# Side-chain swaps in a nanobody against alpha-acetolactate decarboxylase

The starting design was a 113-residue nanobody (VHH), modeled against a helix and a neighboring strand of alpha-acetolactate decarboxylase from Flavobacteriales. All structures and effects on binding were computed, and none was tested experimentally.

Target sequence: MRSLGILAAISLLLSSCSKSINSTEVYPVSAMKKVMMGEDLSQNIKWDTLNKDFLFAVAPLGRIEGEVTIIDGEMFVSSVGEDQAVIINNSWDITSPFAVYTFVENWTTYKHNLSISSEDELQEQIELIAEAHGYDLDNDAFAFRLKGHFNQLDYHIISKPKDEQEHNHELHKKAKKHYYLTDVDGELIGFYSRNHEGIFTHKGSYVHVHFVSSNKDHAGHIENLEINAKVEILLPTK

Starting binder sequence: DVQLVESGGGLVQPGGSLRLSCAASESSLIENFRAWYRQGPGEQRELVAVIFDDDDTIYADSVKGRFTISRDNAKNMVYLLMSNLRPEDTAVYYCNRTSPDPWGQGTQVTVSS

Structure prediction before any mutation:
């Protein structure tokens, strides 16, 4: 039957489509610039409504009061407790005003000994590996992961005071709480695009990258890093 | 302002060889120039070869087995040795870290009988 035989034709099309459509697509929600400048603070995504299978995401938490990091369907909500302690919880009953997310079942691993001492150098290495493996840097938006040992990993958790009603770039910058790690193992989850500055990457950058430590007691938006080690860089299988 | 100087291009017969060279105007910056690109007539610029910090290399399928990227940090040079050249290798060749960084003028390679 043509309509049920569609399963066989759809299987061929799904196999072809999943190789060409599924593995690299990213989904922006709202825009970083609008949110961080205070122009749109609507909660534009409810995380408990998404399929968790193969989900990867980076976002701020709710009313700019933490960071959201999702790695392979595992939620890390990081926030700032008393004495600037890092609090990690796994609740899906949360929202974000902007986000970028993807669903990636299959990742290809590239192992290299790398020397990286900045986010800009990280971006360069991701660009080299991605372009060498068939990504079109000018037109593709894609997720990437890096697993390894960090000689240094600096990150922030954005944490506006609950009673602060004013929203602007300078207040949001002052709301960042900084953490400085040395000799830590962990994973980066990041999103690359040349076409999403101010949407899900900061102006002047093509990446938006979060970190989760291997013992899962640190998570947030990276500020700086140092790597001089063999690492695994993972890209969606095309 | 970093200037990239590609050299070593020219006219060569099919099956011939050329070695391209890349120098940066500041020697400390050449360590960041790890790739060769090419742009054929009417085509977009494409990646040809990459050399990583650990000297691992990746090549475009069209040049694999014929081209070799290498570097000499003491001379602040990155090289592309091209062997068994074909007419379809005709292009302007550029070195760079990644696109869309500032590009040099490139060096023309013409493979023609």
């Amino acid at each position: 039957m043509r309509s049920l035989g569609i399963l066989a034709a759809i299987s061929l099309l799904l196999s072809s489509c999943s190789k060409s459509i599924n593995s690299t697509e990213v989904y922006p929600v709202s825009a970083m610039k609008k949110v961080m400048m205070g122009e749109d603070l609507s909660q534009n995504i409810k995380w408990d409504t998404l399929n968790k299978d193969f989900l990867f995401a980076v976002a701020p938490l709710g009313r700019i009061e933490g960071e959201v990091t999702i790695i392979d369907g595992e939620m890390f909500v990081s926030s700032v407790g008393e004495d600037q302690a890092v609090i990690i919880n796994n609740s899906w009953d949360i929202t974000s005003p902007f986000a970028v997310y993807t669903f990636v079942e299959n990742w290809t691993t590239y192992k290299h000994n790398l020397s990286i001492s900045s986010e800009d150098e990280l971006q360069e290495q991701i660009e080299l590996i991605a372009e060498a493996h068939g990504y079109d840097l000018d037109n593709d938006a894609f997720a990437f992961r890096l697993k390894g040992h960090f000689n240094q990993l600096d990150y922030h958790i954005i944490s506006k005071p609950k009673d602060e009603q004013e929203h602007n770039h300078e207040l949001h910058k002052k709301a960042k709480k900084h953490y400085y790690l040395t000799d830590v193992d962990g994973e980066l989850i990041g999103f690359y695009s040349r076409n999403h500055e101010g949407i899900f990457t900061h102006k002047g950058s093509y990446v938006h990258v979060h970190f989760v430590s291997s013992n899962k007691d640190h998570a947030g938006h990276i500020e700086n890093l140092e790597i001089n080690a063999k690492v695994e860089i993972l890209l969606p299988t095309k | 302002d970093v200037q990239l100087v590609e050299s070593g291009g020219g006219l060569v017969q099919p099956g011939g060889s050329l070695r391209l060279s890349c120098a940066a105007s500041e020697s400390s910056l050449i360590e960041n120039f790890r790739a060769w690109y090419r742009q054929g007539p009417g085509e977009q610029r494409e990646l040809v070869a990459v050399i990583f910090d650990d000297d691992d290399t990746i090549y475009a399928d069209s040049v694999k087995g014929r081209f070799t990227i290498s570097r000499d940090n003491a001379k602040n040079m990155v090289y592309l040795l091209m062997s068994n050249l074909r007419p379809e290798d005709t292009a302007v060749y550029y070195c760079n870290r990644t696109s869309p960084d500032p590009w040099g003028q490139g060096t023309q390679v013409t493979v023609s009988s």

Residues are numbered sequentially along each chain, not by an antibody scheme. In the binder's CDR2 loop, Val50 rested on target Leu128, Phe52 on His112 and Ile129, and Ile58 on Ala132 and His133. From the framework, Tyr37 hydrogen-bonded to target Glu131, and Leu47 lay against Glu131 and Ala132.

In CDR3, Arg97 formed a salt bridge with target Glu124, an acid that also lay close to binder Asp101. Binder Thr98 sat against the helix, Ser99 hydrogen-bonded to target Arg194, and Pro100 touched target Tyr206. Each variant was made from the best design so far, called the baseline, and compared with it.

## Asp53Phe + Ile58Val

Following Asp53Phe + Ile58Val, the binder was predicted to bind less tightly. In CDR2, Asp53 had only grazed target Asn113, Leu114 and Ser115, while Ile58 had covered Ala132 and His133. The variant could not be placed reliably, and the effects of the two swaps could not be separated.

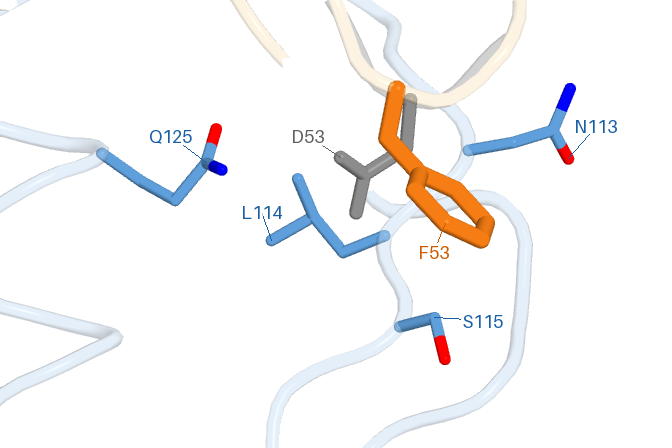
Asp53Phe is shown with the old side chain in gray, the new one in orange, and target Asn113, Leu114, Ser115 and Gln125 in blue. Each close-up shows one of several predicted models, with close polar atoms joined by dashes; the text counts only contacts that most of the models share.

## Ala35Tyr + Pro100Trp

The Ala35Tyr + Pro100Trp variant was a weaker predicted binder than the baseline. Ala35 in CDR1 had brushed target Leu128, and Pro100 had leaned on Tyr206. Two large aromatic rings may have crowded the interface, but no dependable pose was available to show this.

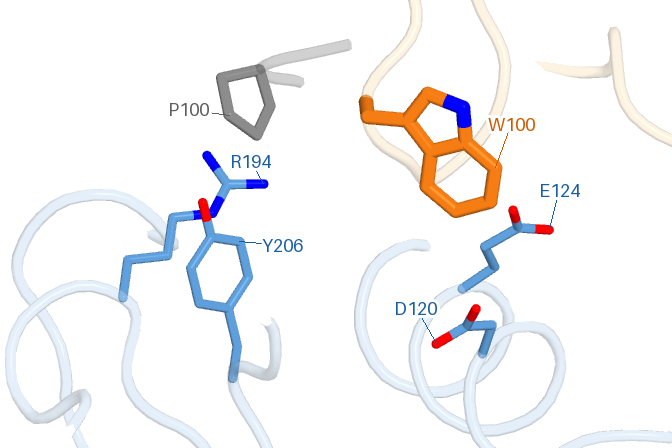
Pro100Trp is overlaid on the earlier pose, beside target Asp120, Glu124, Arg194 and Tyr206.

## Asp56Asn

Modeling of Asp56Asn indicated impaired binding. The swap removed a negative charge from CDR2 with little change in shape. Asp56 had made only marginal contact with target His112, and the variant's placement was uncertain, so the contacts did not explain the loss.

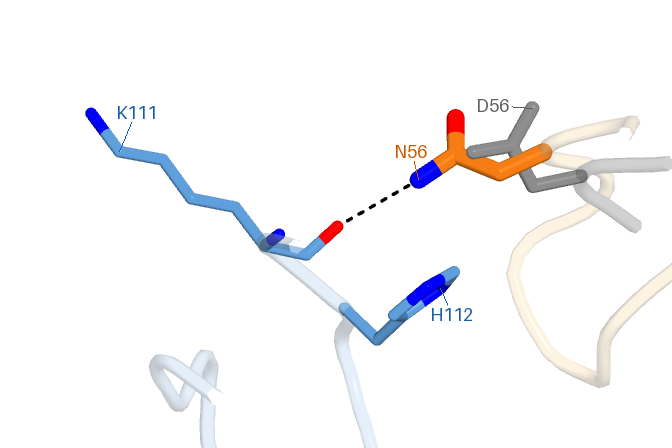
Asp56Asn is shown near target Lys111 and His112.

## Thr98Asp

After Thr98Asp, the binder was expected to hold the target less tightly. Thr98 had nestled against target Glu124, Glu127 and Leu128. No reliable pose emerged, but a carboxylate next to two glutamates would plausibly be repelled.

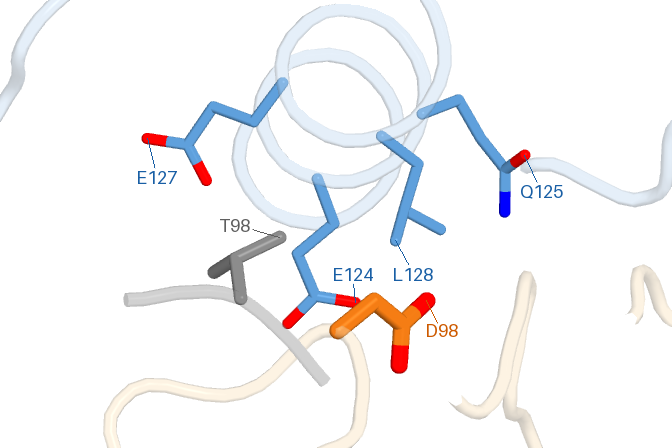
Thr98Asp is overlaid on the earlier pose, with target Glu124, Gln125, Glu127 and Leu128.

## Pro100Arg

The Pro100Arg variant was a much stronger predicted binder than the baseline. Where proline had touched target Tyr206, arginine formed salt bridges with Glu124 and Glu127. Its long, positive side chain probably complemented this acidic stretch of helix. Binder Arg34 also gained contact with target Leu128, and Ser99 gained a hydrogen bond to Glu131. This variant became the baseline.

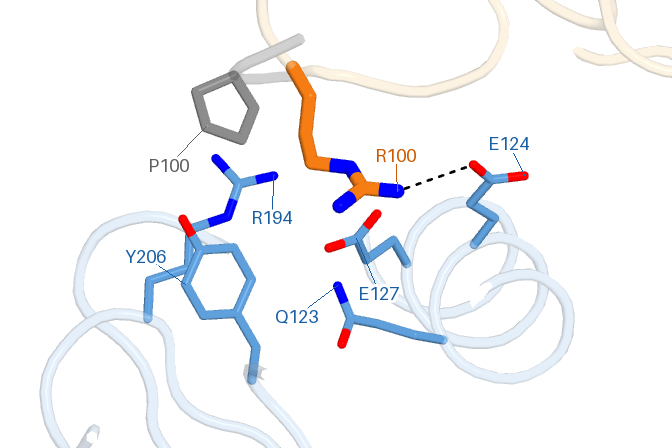
Pro100Arg is shown among target Gln123, Glu124, Glu127, Arg194 and Tyr206.

## Phe33Pro + Asp53Phe

For Phe33Pro + Asp53Phe, the model indicated essentially unaltered binding. Position 33 in CDR1 made no persistent contact with either side chain. In the baseline, Asp53 now hydrogen-bonded to target Gln125 and the Ser115 backbone, whereas phenylalanine lay against Asn113 and Ser115. Binder Arg34 lost its contact with Leu128. New packing may have offset these losses, or the swaps may have offset each other. Neither was kept.

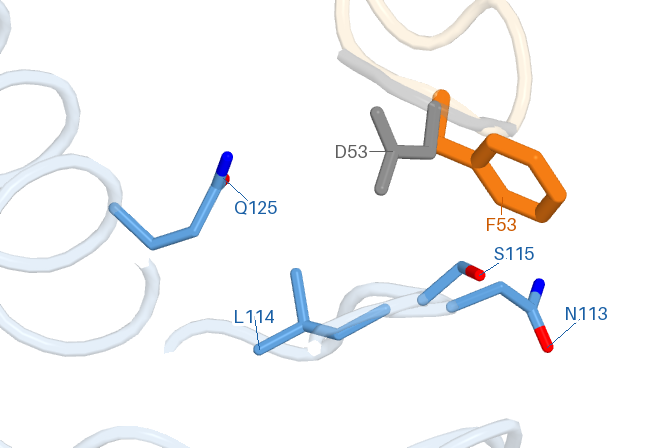
Asp53Phe is shown beside target Asn113, Leu114, Ser115 and Gln125.

## Thr98Ser

Following Thr98Ser, the binder was predicted to bind far less tightly. Thr98 had pressed against target Glu124 and hydrogen-bonded to Glu127, and the variant had no well-defined pose. Serine retains the hydroxyl but lacks the methyl group, suggesting that threonine's branched shape mattered.

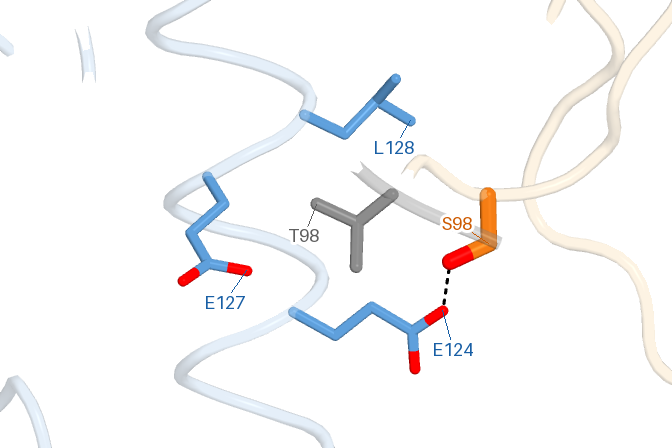
Thr98Ser is shown against target Glu124, Glu127 and Leu128.

## Asp53Gly

The Asp53Gly variant was computed to be a weaker binder than the baseline. Glycine gave up the hydrogen bonds to target Ser115 and Gln125. Binder Phe33 gained contact with Gln125 and Leu128, and Ser99 traded a bond to Glu131 for one to Arg194. However, binder Arg34 left Leu128, and Thr98 lost its bond to Glu127. Asp53 may therefore have helped to steady the wider interface.

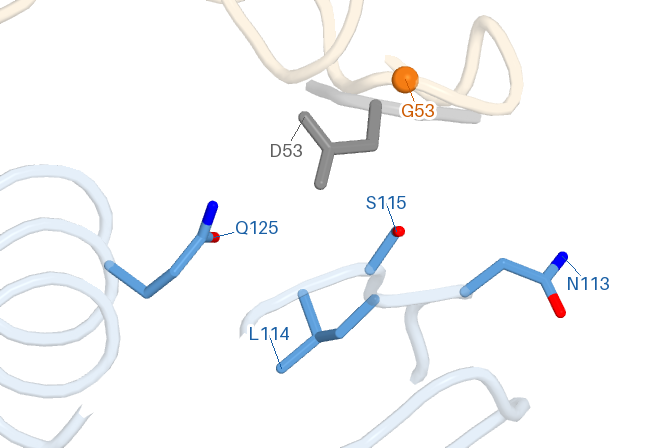
Asp53Gly is shown with target Asn113, Leu114, Ser115 and Gln125.

## Val50His

Modeling of Val50His indicated severely impaired binding. Histidine kept this CDR2 position's contact with target Leu128 and also reached Ala132, but binder Leu47 lost contact with Glu131 and Ala132. The larger, more polar ring probably fitted this nonpolar patch poorly and displaced its framework neighbor.

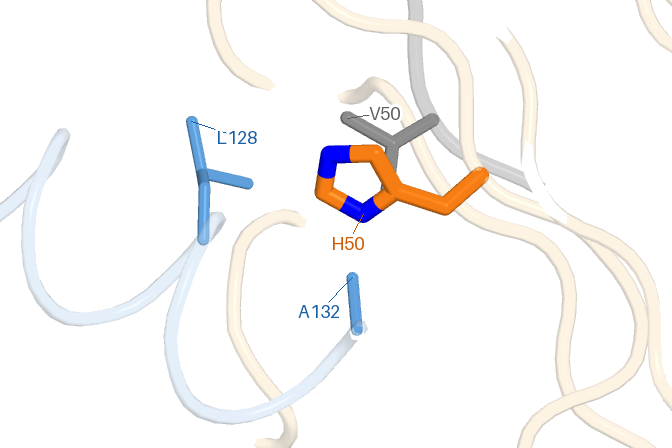
Val50His is shown next to target Leu128 and Ala132.

## Arg97Asp

After Arg97Asp, the binder was expected to bind much less tightly. Arg97 had formed a salt bridge with target Glu124. Although the variant could not be positioned with confidence, the charge reversal likely turned that attraction into repulsion.

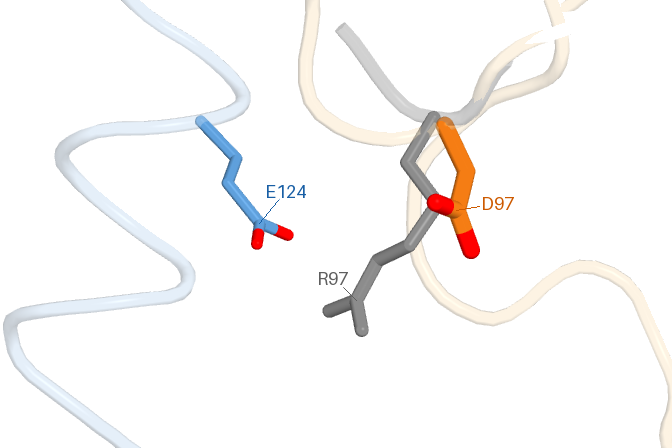
Arg97Asp is overlaid on the earlier pose, beside target Glu124.

## Asp53His + Thr98Tyr

The Asp53His + Thr98Tyr variant was a far weaker predicted binder than the baseline. Rings replaced two small hydrogen-bonding residues: Asp53, which had engaged target Ser115 and Gln125, and Thr98, which had engaged Glu127. Crowding was plausible, but no trustworthy pose resulted, and neither swap was tried alone.

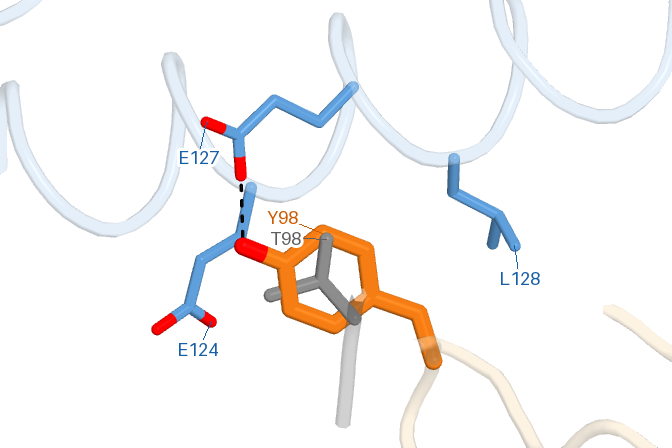
Thr98Tyr is shown with target Glu124, Glu127 and Leu128.

## Thr98Val

For Thr98Val, the model indicated improved binding. Valine lay against target Glu127, without threonine's hydrogen bond to that residue or its contact with Glu124. The contacts alone did not explain the gain. Valine shares threonine's shape, however, and the serine, aspartate and tyrosine-containing variants had all fared poorly. This suggested that a compact, beta-branched side chain mattered more than a hydroxyl. The swap joined Pro100Arg in the baseline.

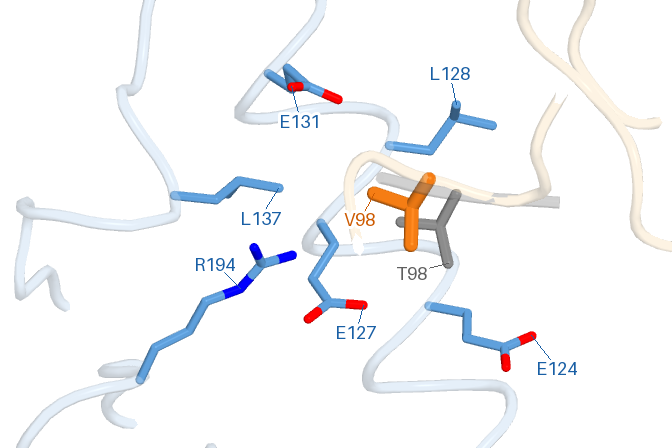
Thr98Val is shown among target Glu124, Glu127, Leu128, Glu131, Leu137 and Arg194.

## Phe33Pro + Ser99Tyr

Following Phe33Pro + Ser99Tyr, the binder was predicted to bind more tightly. Position 33 again had no lasting contact. Tyr99 retained the backbone hydrogen bonds with target Glu131 and Arg194 but lost serine's side-chain bond to Glu131. Binder Arg34 gained a salt bridge with Glu124, while Arg100 lost both its bridge to Glu127 and an unfavorable closeness to target Arg194.

The benefit may have come from this rearrangement of charges, though neither swap could be credited alone. Both were carried into the baseline.

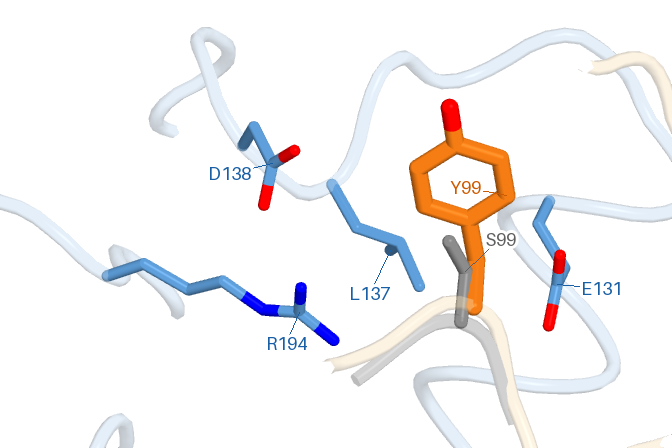
Ser99Tyr is shown near target Glu131, Leu137, Asp138 and Arg194.

## Asp54Glu

The Asp54Glu variant was computed to be a weaker binder than the baseline. Asp54 in CDR2 had rested on target Asn113 and hydrogen-bonded to its backbone, whereas glutamate found no stable partner. Binder Asp56 took over that bond and added one to His112, and Val98 reached Leu128. However, binder Asp53 lost its bond to Gln125, Ile58 its contact with His133, and Tyr99 its backbone bond to Glu131. With the charge unchanged, the extra length was the likely cause.

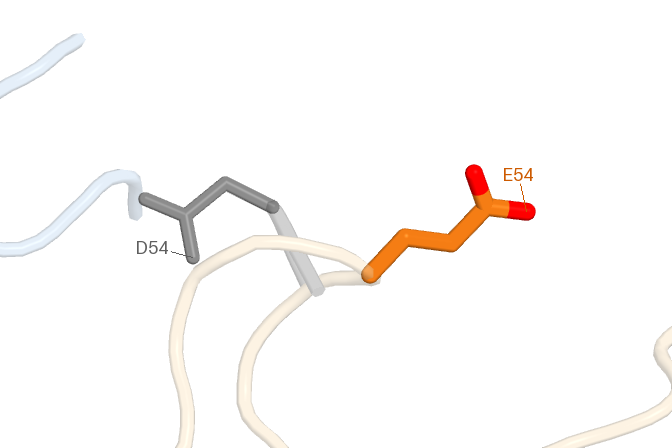
Asp54Glu is shown with the old binder overlaid on the new pose and no target residue near enough to draw.

## Ile58Thr

Modeling of Ile58Thr indicated impaired binding. Threonine lost isoleucine's contacts with target Ala132 and His133, and the binder shifted. Its Asn32 and Pro33 gained contacts around target Leu114, Ser115 and Gln125, while Arg34 left Leu128 and Tyr37 left Glu131. The nonpolar bulk of isoleucine probably anchored this edge, consistent with the earlier variant containing Ile58Val.

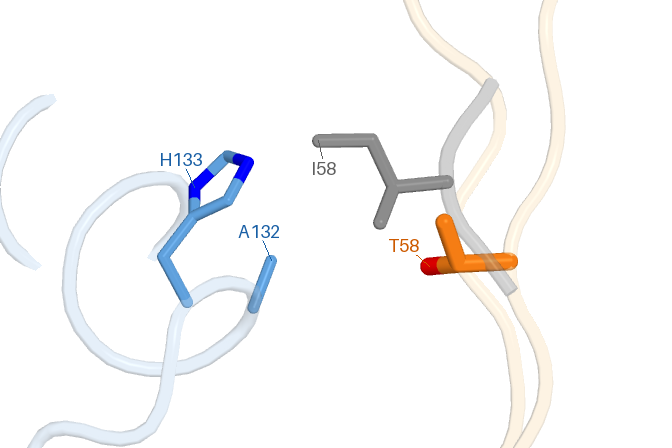
Ile58Thr is shown beside target Ala132 and His133.

## Arg34Tyr + Asp54Asn

After Arg34Tyr + Asp54Asn, the binder was expected to bind far less tightly. Arg34 in CDR1 had paired with target Glu124 and lain against Leu128, while Asp54 had bonded to the Asn113 backbone. Each swap removed a charge, and tyrosine could not replace the salt bridge. The variant's pose was unresolved, and either swap could have been responsible.

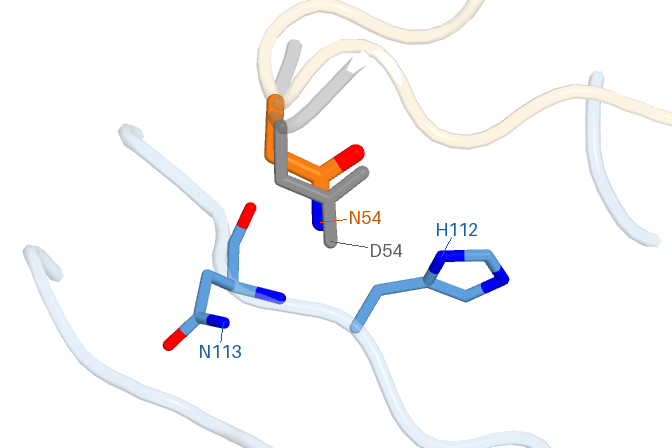
Asp54Asn is overlaid on the earlier pose, with target His112 and Asn113.

## Phe33Pro + Thr98Val + Ser99Tyr + Pro100Arg

The best design overall carried these four swaps. Its interface was modeled with confidence, and its predicted binding was far stronger than that of the starting design.

Final binder sequence: DVQLVESGGGLVQPGGSLRLSCAASESSLIENPRAWYRQGPGEQRELVAVIFDDDDTIYADSVKGRFTISRDNAKNMVYLLMSNLRPEDTAVYYCNRVYRDPWGQGTQVTVSS

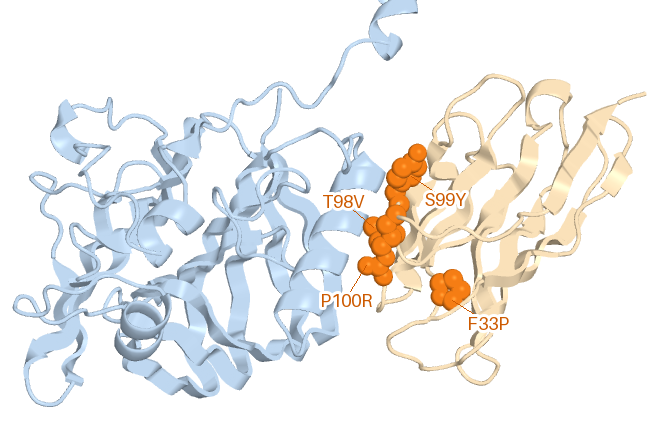
The final complex is shown with the target in pale blue, the binder in pale orange, and side chains that differ from the start as orange spheres.

The predictions favored positive charge facing the target's acidic helix, where binder Arg34, Arg97 and Arg100 converged on Glu124. Position 98 was best served by a small, branched, nonpolar side chain, and position 99 held target Glu131 and Arg194 through backbone hydrogen bonds. Hydrophobic Leu47, Val50, Phe52 and Ile58 covered the target surface around Leu128, Ile129 and Ala132, with Tyr37 bonding to Glu131. Short aspartates at positions 53 and 54 supplied hydrogen bonds to target Gln125 and Asn113, although Asp53 was replaced without net cost in one paired variant.

The predictions argued against acids at binder positions 97 and 98, serine at 98, a bulky polar ring at 50 and a smaller side chain at 58. They also disfavored removing the side chain at 53, lengthening it at 54 or neutralizing it at 56.